# Fitting a nanobody to a charged and aromatic face of ArsD

The site on ArsD, an arsenical resistance operon repressor from Bacillota, posed a mixed chemical problem. A helix and its adjoining loop put acidic and basic side chains close together, while aromatic rings and the edge of a strand lay alongside. A binder had to accommodate the charges, cover greasy surface and find partners for exposed backbone, all in one pose.

The starting binder was a 126-residue nanobody, and each trial made one or two substitutions in the current lead. Every structure and binding effect here was computed, and none was measured.

Target sequence: MENQTKTKIIVYGLKNDAPAQSGGCGCGPEGCGPQATMGEMYDEMVADLSGKMDNLEFEFIDVMENDLDDESEVVDLMKKEFPIPYVQINDKLRFYGGISSQAIYNDITKA

Starting nanobody: QVQLQESGGGLVAAGGSLRLSCAASGNILSFQLVGWYRQAPGKERELVASIARRGYTDYADSVKGRFTISRDNAKNTVYLAMASLKPEDTAVYYCAALRPRRFGVVDLGGIEYDYWGQGTQVTVSS

Residues are numbered sequentially along each chain, without an antibody numbering scheme. Substitutions always refer to the binder, whose binding loops are CDR1, CDR2 and CDR3.

## Trial 1: p.Gly104Arg

Scoring of p.Gly104Arg placed its predicted binding level with the starting design, which remained the lead. In CDR3, Gly104 had formed a backbone hydrogen bond with the target's Tyr96. Arginine only grazed that residue and Gln21. The pose shifted, with the binder's Phe103 losing packing and its Val105 gaining some, so losses and gains may have cancelled.

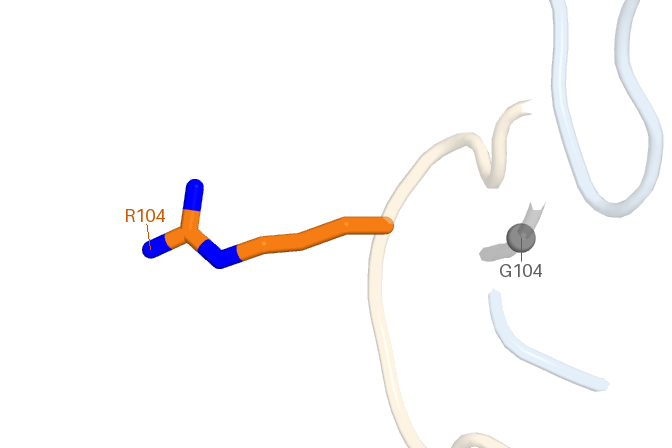
The p.Gly104Arg site, with the old binder laid onto the new pose, the old residue gray and the new orange; target residues, blue in these close-ups, are too distant to appear. Only one of the repeated predictions is pictured each time, with dashes for its possible hydrogen bonds; a bond that most other predictions lack is treated as absent in the text.

## Trial 2: p.Leu33Ile

In this model, p.Leu33Ile appeared to leave the binder no better or worse at binding, and it was not kept. Both isomers at this CDR1 position rested against the target's Lys80 and Phe82. A lysine's hydrocarbon stem and a phenyl ring make a greasy surface that apparently accepted either branching pattern.

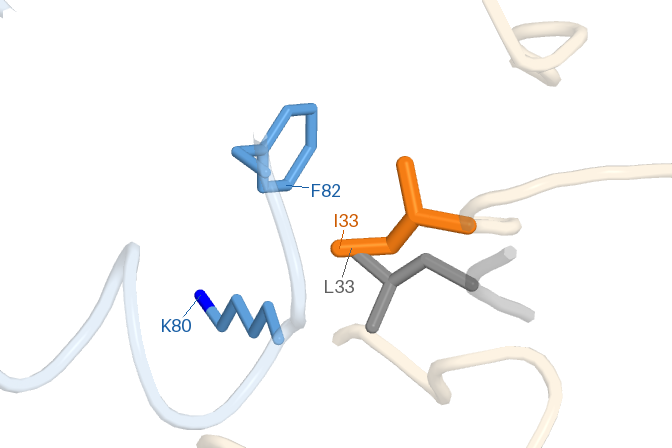
The p.Leu33Ile substitution beside target Lys80 and Phe82.

## Trial 3: p.Gln32Glu/p.Phe103His

With p.Gln32Glu/p.Phe103His introduced, predicted affinity fell sharply, and the pair was discarded. In CDR1, Gln32 had hydrogen-bonded to the backbone of target Glu81 and touched Phe82. In CDR3, Phe103 had covered target Phe95, Gly97 and Gly98. The variant could not be placed reliably, so its contacts were unknown. An acid beside Glu81 could be repelled, and histidine is more polar than phenylalanine, but neither substitution could be blamed alone.

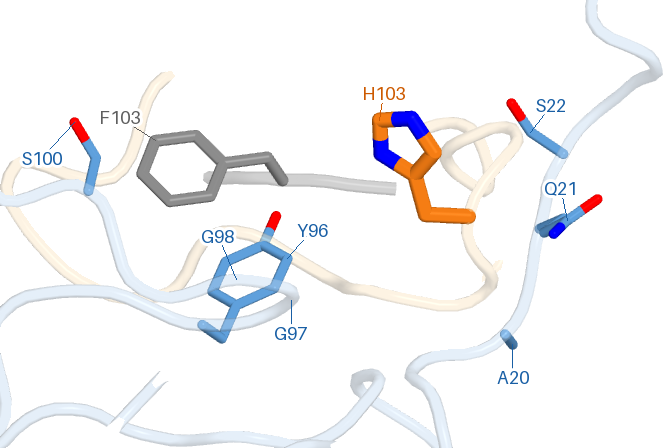
The p.Phe103His substitution, laid onto the earlier pose, near target Gln21, Tyr96, Gly97 and Gly98.

## Trial 4: p.Leu33Phe/p.Ser50Asp

The pair p.Leu33Phe/p.Ser50Asp was expected to lower affinity and was dropped. Phe33 kept leucine's contacts with target Lys80 and Phe82. In CDR2, Asp50 formed a salt bridge with Lys80, which serine had hardly reached. However, the pose moved, taking the binder's Leu98 off Phe82 and costing Phe103 some packing, although Val105 and Val106 gained contacts. The larger ring or the new charge may have forced that movement; an added salt bridge did not guarantee improvement.

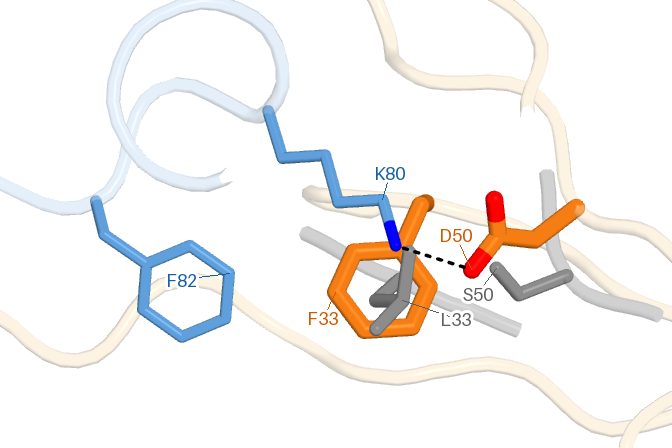
The p.Leu33Phe/p.Ser50Asp pair with target Lys80 and Phe82.

## Trial 5: p.Arg54Lys/p.Asp107Asn

Scoring of p.Arg54Lys/p.Asp107Asn put predicted binding about even with the current lead, which stayed. In CDR2, Lys54 still lay against target Glu81 but lacked arginine's salt bridge. In CDR3, residue 107 only brushed target Arg94 as either acid or amide. The lost bridge may have been worth little, as is common when water competes for exposed charges.

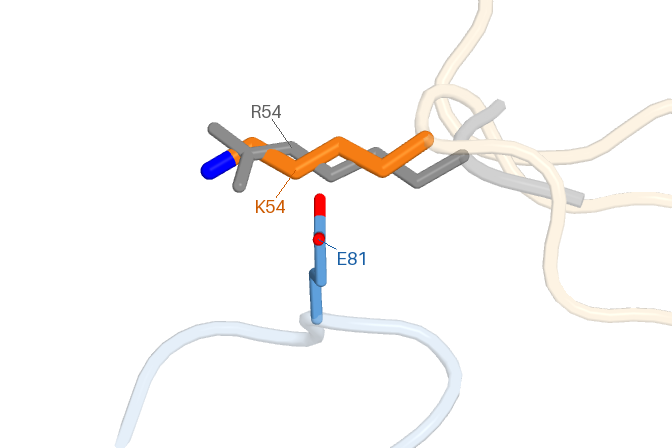
The p.Arg54Lys substitution beside target Glu81.

## Trial 6: p.Ile111Leu

In this model, p.Ile111Leu appeared to make the nanobody a better binder, and it became the current lead. This CDR3 residue had touched target Leu77 and Phe82, whereas leucine touched only Phe82. The pose also changed. The binder's Val105 settled against target Gly98 and Ser100, Val106 replaced Gly104 as the backbone partner of target Tyr96, and Phe103 left target Phe95 and Gly98.

Moving the side-chain branch away from the backbone may have let the loop sit better. Similar shifts had occurred without benefit in trials 1 and 4, however, so the movement alone was not a full explanation.

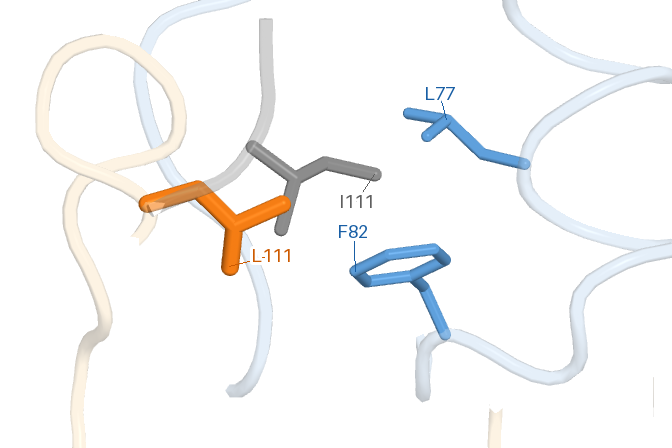
The p.Ile111Leu substitution with target Leu77 and Phe82.

## Trial 7: p.Gln32Asn

With p.Gln32Asn introduced, computed affinity fell, and glutamine was retained. In the current lead, this CDR1 residue hydrogen-bonded to the backbone of target Lys80 and Glu81. Asparagine reached only Glu81. The binder's Tyr56 also lost its hydrogen bond to target Asp76, and Asp58 its packing against Lys80. The same amide on a shorter stem probably could not span the gap.

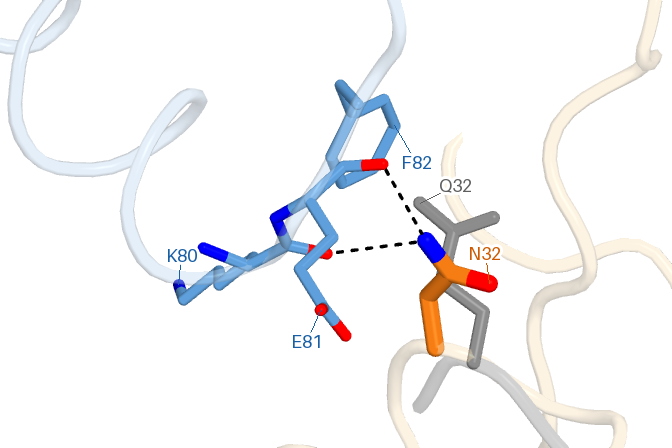
The p.Gln32Asn substitution beside target Lys80, Glu81 and Phe82.

## Trial 8: p.Arg102Thr/p.Gly110Glu

The CDR3 pair p.Arg102Thr/p.Gly110Glu was expected to raise affinity, and both substitutions were carried forward. Residue 102 only skimmed target Gln21 before and after, and residue 110 had no lasting target contact in either form. The contacts did not explain the gain. A more negative or less flexible loop might have helped, but the two effects could not be separated.

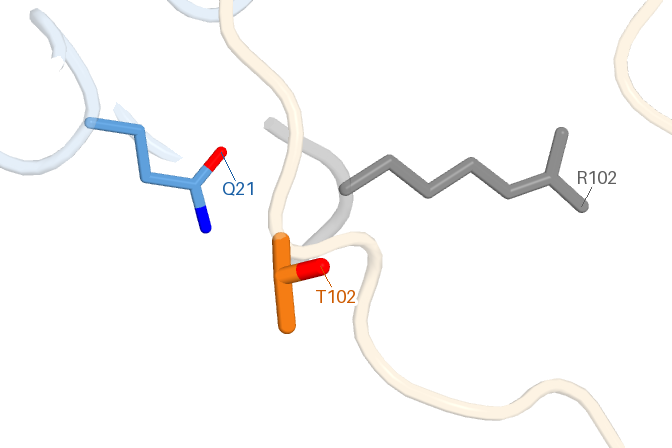
The p.Arg102Thr substitution near target Gln21.

## Trial 9: p.Leu98Phe

Scoring of p.Leu98Phe left predicted binding level with the current lead, so leucine stayed. Either side chain at the base of CDR3 leaned on target Phe82. Hydrophobic cover seemed sufficient here, with no evident reward for pairing aromatic rings.

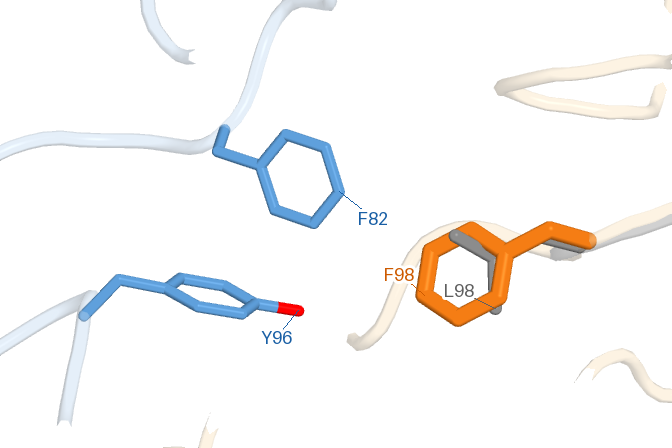
The p.Leu98Phe substitution with target Phe82 and Tyr96.

## Trial 10: p.Leu111Ile

In this model, the reversion p.Leu111Ile appeared to make little difference to binding, and it was not adopted. Isoleucine kept the contact with target Phe82 and added Tyr96, while the binder's Leu108 lost touch with Phe82. Leucine's advantage in trial 6 may therefore have depended on the rest of CDR3, which had since changed.

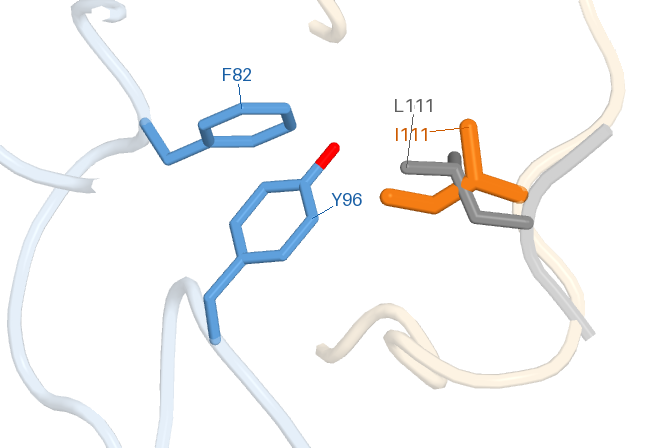
The p.Leu111Ile substitution with target Phe82 and Tyr96.

## Trial 11: p.Tyr56Met

With p.Tyr56Met introduced, predicted affinity dropped steeply, and the current lead stood. In CDR2, Tyr56 had hydrogen-bonded to target Asp76 and lain against Lys79 and Lys80. Methionine kept only the Lys79 contact. Tyrosine probably suited this helix because it offered both a flat ring for the lysine stems and a hydroxyl for the acid, neither of which methionine has.

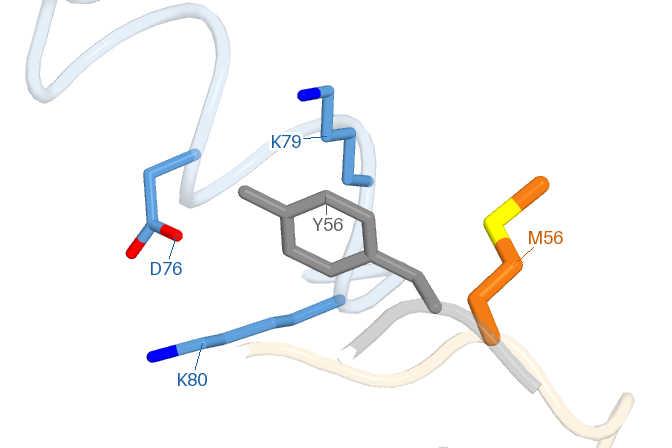
The p.Tyr56Met substitution beside target Asp76, Lys79 and Lys80.

## Trial 12: p.Ala52Met

The substitution p.Ala52Met was expected to lower affinity greatly and was set aside. In CDR2, alanine had sat just within reach of target Lys79 and Lys80. Methionine pressed against Lys80, and the pose shifted. The binder's Tyr56 lost its hold on target Asp76 and Lys80, and Leu33 came off Phe82. Despite new CDR3 contacts, the longer side chain seemed to act as a wedge that displaced useful neighbors.

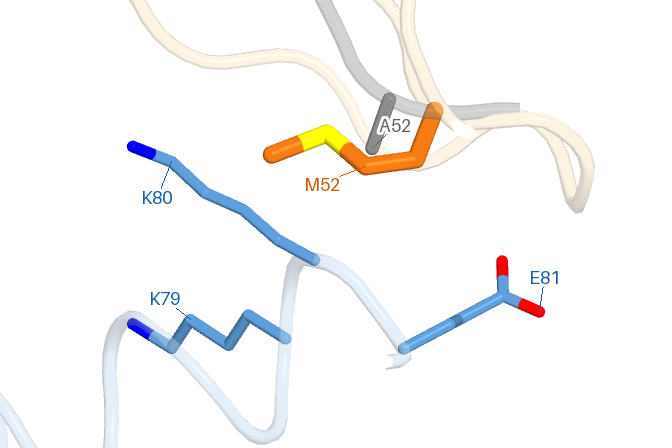
The p.Ala52Met substitution near target Lys79, Lys80 and Glu81.

## Trial 13: p.Ile28Leu

Scoring of p.Ile28Leu placed its predicted binding above the current lead, which it replaced. Neither residue at this CDR1 position made steady contact with the target, but the binder's nearby Gln32 gained packing against target Glu81. A subtle adjustment of the loop was plausible, although that contact had also appeared in trials 1 and 10 without a gain.

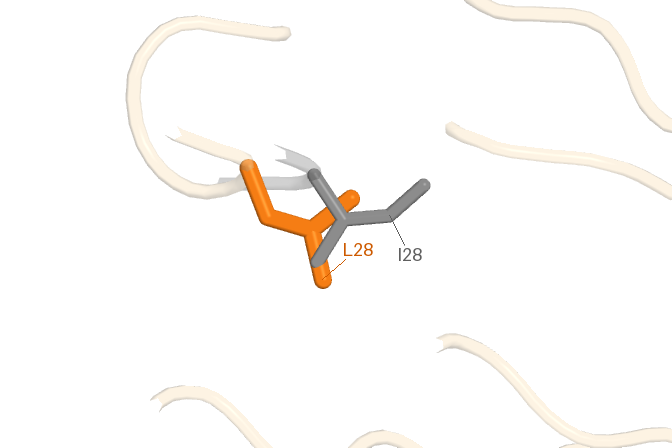
The p.Ile28Leu substitution, with no target residue close enough to draw.

## Trial 14: p.Val105Tyr/p.Asp107Ser

In this model, p.Val105Tyr/p.Asp107Ser appeared to leave the binder much worse at binding, and neither was kept. In CDR3, Val105 had nestled against target Phe95, Gly98 and Ser100. The binder's Asp107, unlike in trial 5, now formed a salt bridge with target Arg94 and touched Phe95.

Tyr105 lay against Arg94 and Phe95 and hydrogen-bonded to the target's own Asp107, while Ser107 scarcely reached Arg94. The pose shifted, and the binder's Gly104 lost its hydrogen bond to target Gln21. Excess bulk, the missing salt bridge or both could have been responsible.

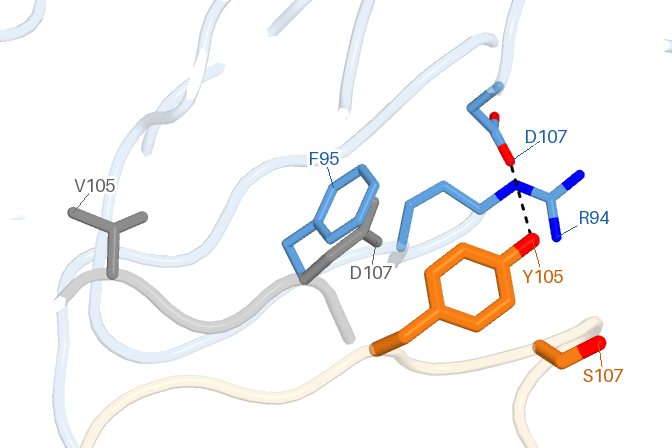
The p.Val105Tyr/p.Asp107Ser pair, with the old binder laid onto the new pose, near target Arg94, Phe95 and Asp107.

## Trial 15: p.Phe103Asp

With p.Phe103Asp introduced, computed affinity held steady, and the current lead was unchanged. By now Phe103 in CDR3 engaged the target only through a backbone hydrogen bond to Gln21. Aspartate barely reached Gln21, and the binder's Arg101 bonded to it in place of Gly104. The ring had stopped packing against the target, which probably explained why so drastic a swap was tolerated.

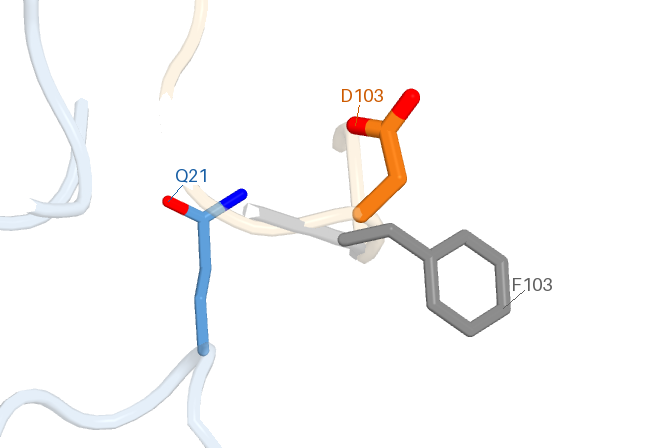
The p.Phe103Asp substitution near target Gln21.

## Trial 16: p.Gly104Tyr

The substitution p.Gly104Tyr was expected to lower affinity, so glycine stayed. Tyrosine exchanged this CDR3 residue's backbone hydrogen bond to target Gln21 for packing against Pro29. The binder's Arg53 and Arg54 gained salt bridges with target Glu81, but these evidently did not compensate. Since arginine had been tolerated here in trial 1, the cost might reflect the rigid ring or the newer pose rather than a strict need for glycine.

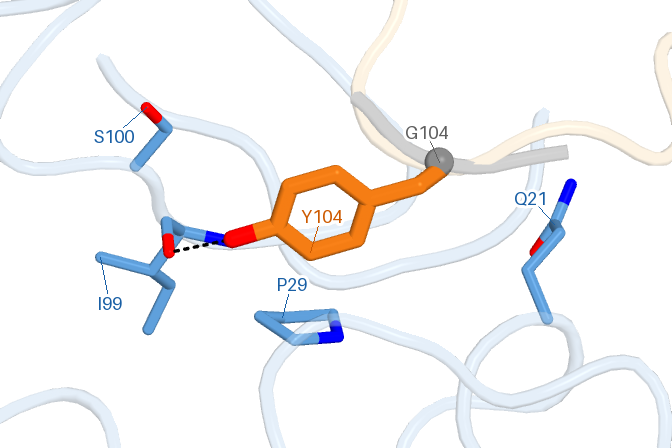
The p.Gly104Tyr substitution among target Gln21, Pro29, Ile99 and Ser100.

## Trial 17: p.Glu110Gly/p.Leu111Ile

Scoring of the double reversion p.Glu110Gly/p.Leu111Ile placed predicted binding below the current lead, and it was rejected. In CDR3, residue 110 still made no lasting target contact and residue 111 still touched Phe82, but the binder's Gly104 lost its bond to target Gln21. Because p.Leu111Ile alone had been neutral in trial 10, Glu110 may have been helping indirectly, perhaps by steadying the loop.

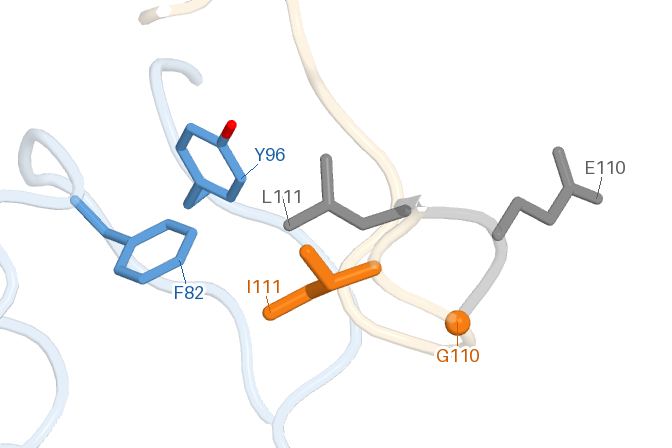
The p.Glu110Gly/p.Leu111Ile variant with target Phe82 and Tyr96.

## Trial 18: p.Leu108Asp

In this model, p.Leu108Asp appeared to weaken binding, and leucine was retained. In CDR3, Leu108 had fitted among target Leu77, Phe82, Leu93, Arg94 and Tyr96, pairing its backbone with that of Arg94. Aspartate only grazed Arg94, the pose shifted, and the binder's Tyr56 lost its bond to target Asp76. Burying a carboxylate in so greasy a patch was probably too costly, even with an arginine nearby.

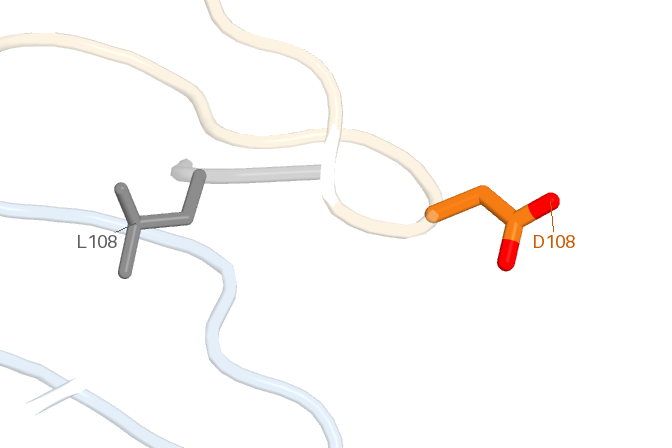
The p.Leu108Asp substitution, with the old binder laid onto the new pose and no target residue close enough to draw.

## The resulting design

The best design was the lead from trial 13, carrying p.Ile28Leu/p.Arg102Thr/p.Gly110Glu/p.Ile111Leu. Its predicted binding was far better than that of the start, and its interface was modelled with confidence.

Final nanobody: QVQLQESGGGLVAAGGSLRLSCAASGNLLSFQLVGWYRQAPGKERELVASIARRGYTDYADSVKGRFTISRDNAKNTVYLAMASLKPEDTAVYYCAALRPRTFGVVDLGELEYDYWGQGTQVTVSS

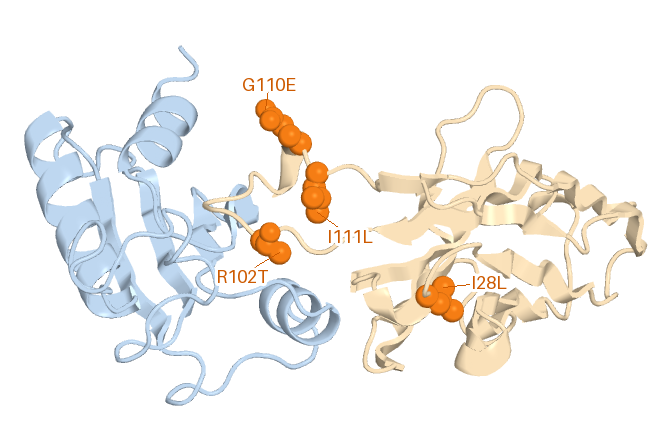
The final complex, with the target pale blue, the binder pale orange and the side chains that differ from the start shown as orange spheres.

## What this target wants from a binder

Along the target's helix and adjoining loop, the predictions favored a tyrosine at binder position 56 to serve both Asp76 and the lysines, a small residue at 52, and an amide with glutamine's reach at 32. The binder's Asp58 paired with target Lys80, though it was never varied.

Around target Phe82, they favored hydrophobic cover: leucine or isoleucine at binder position 33, leucine or phenylalanine at 98, and leucine at 108 and 111, with isoleucine sometimes equivalent at 111. Along the strand, the binder's Val106 and Leu108 paired backbones with target Tyr96 and Arg94. Val105 and Asp107 were best kept together, although their separate worth was unresolved. Away from the main contacts, the predictions also preferred Leu28 and the Thr102/Glu110 pair.

The predictions disfavored bulk at binder position 52, a shorter amide at 32, methionine at 56, tyrosine at 104 and an acid at 108. Extra salt bridges did not rescue variants that disturbed existing contacts. The favored designs preserved the close fit around the target's Lys80 and Phe82, and improved through modest changes in the loops supporting it.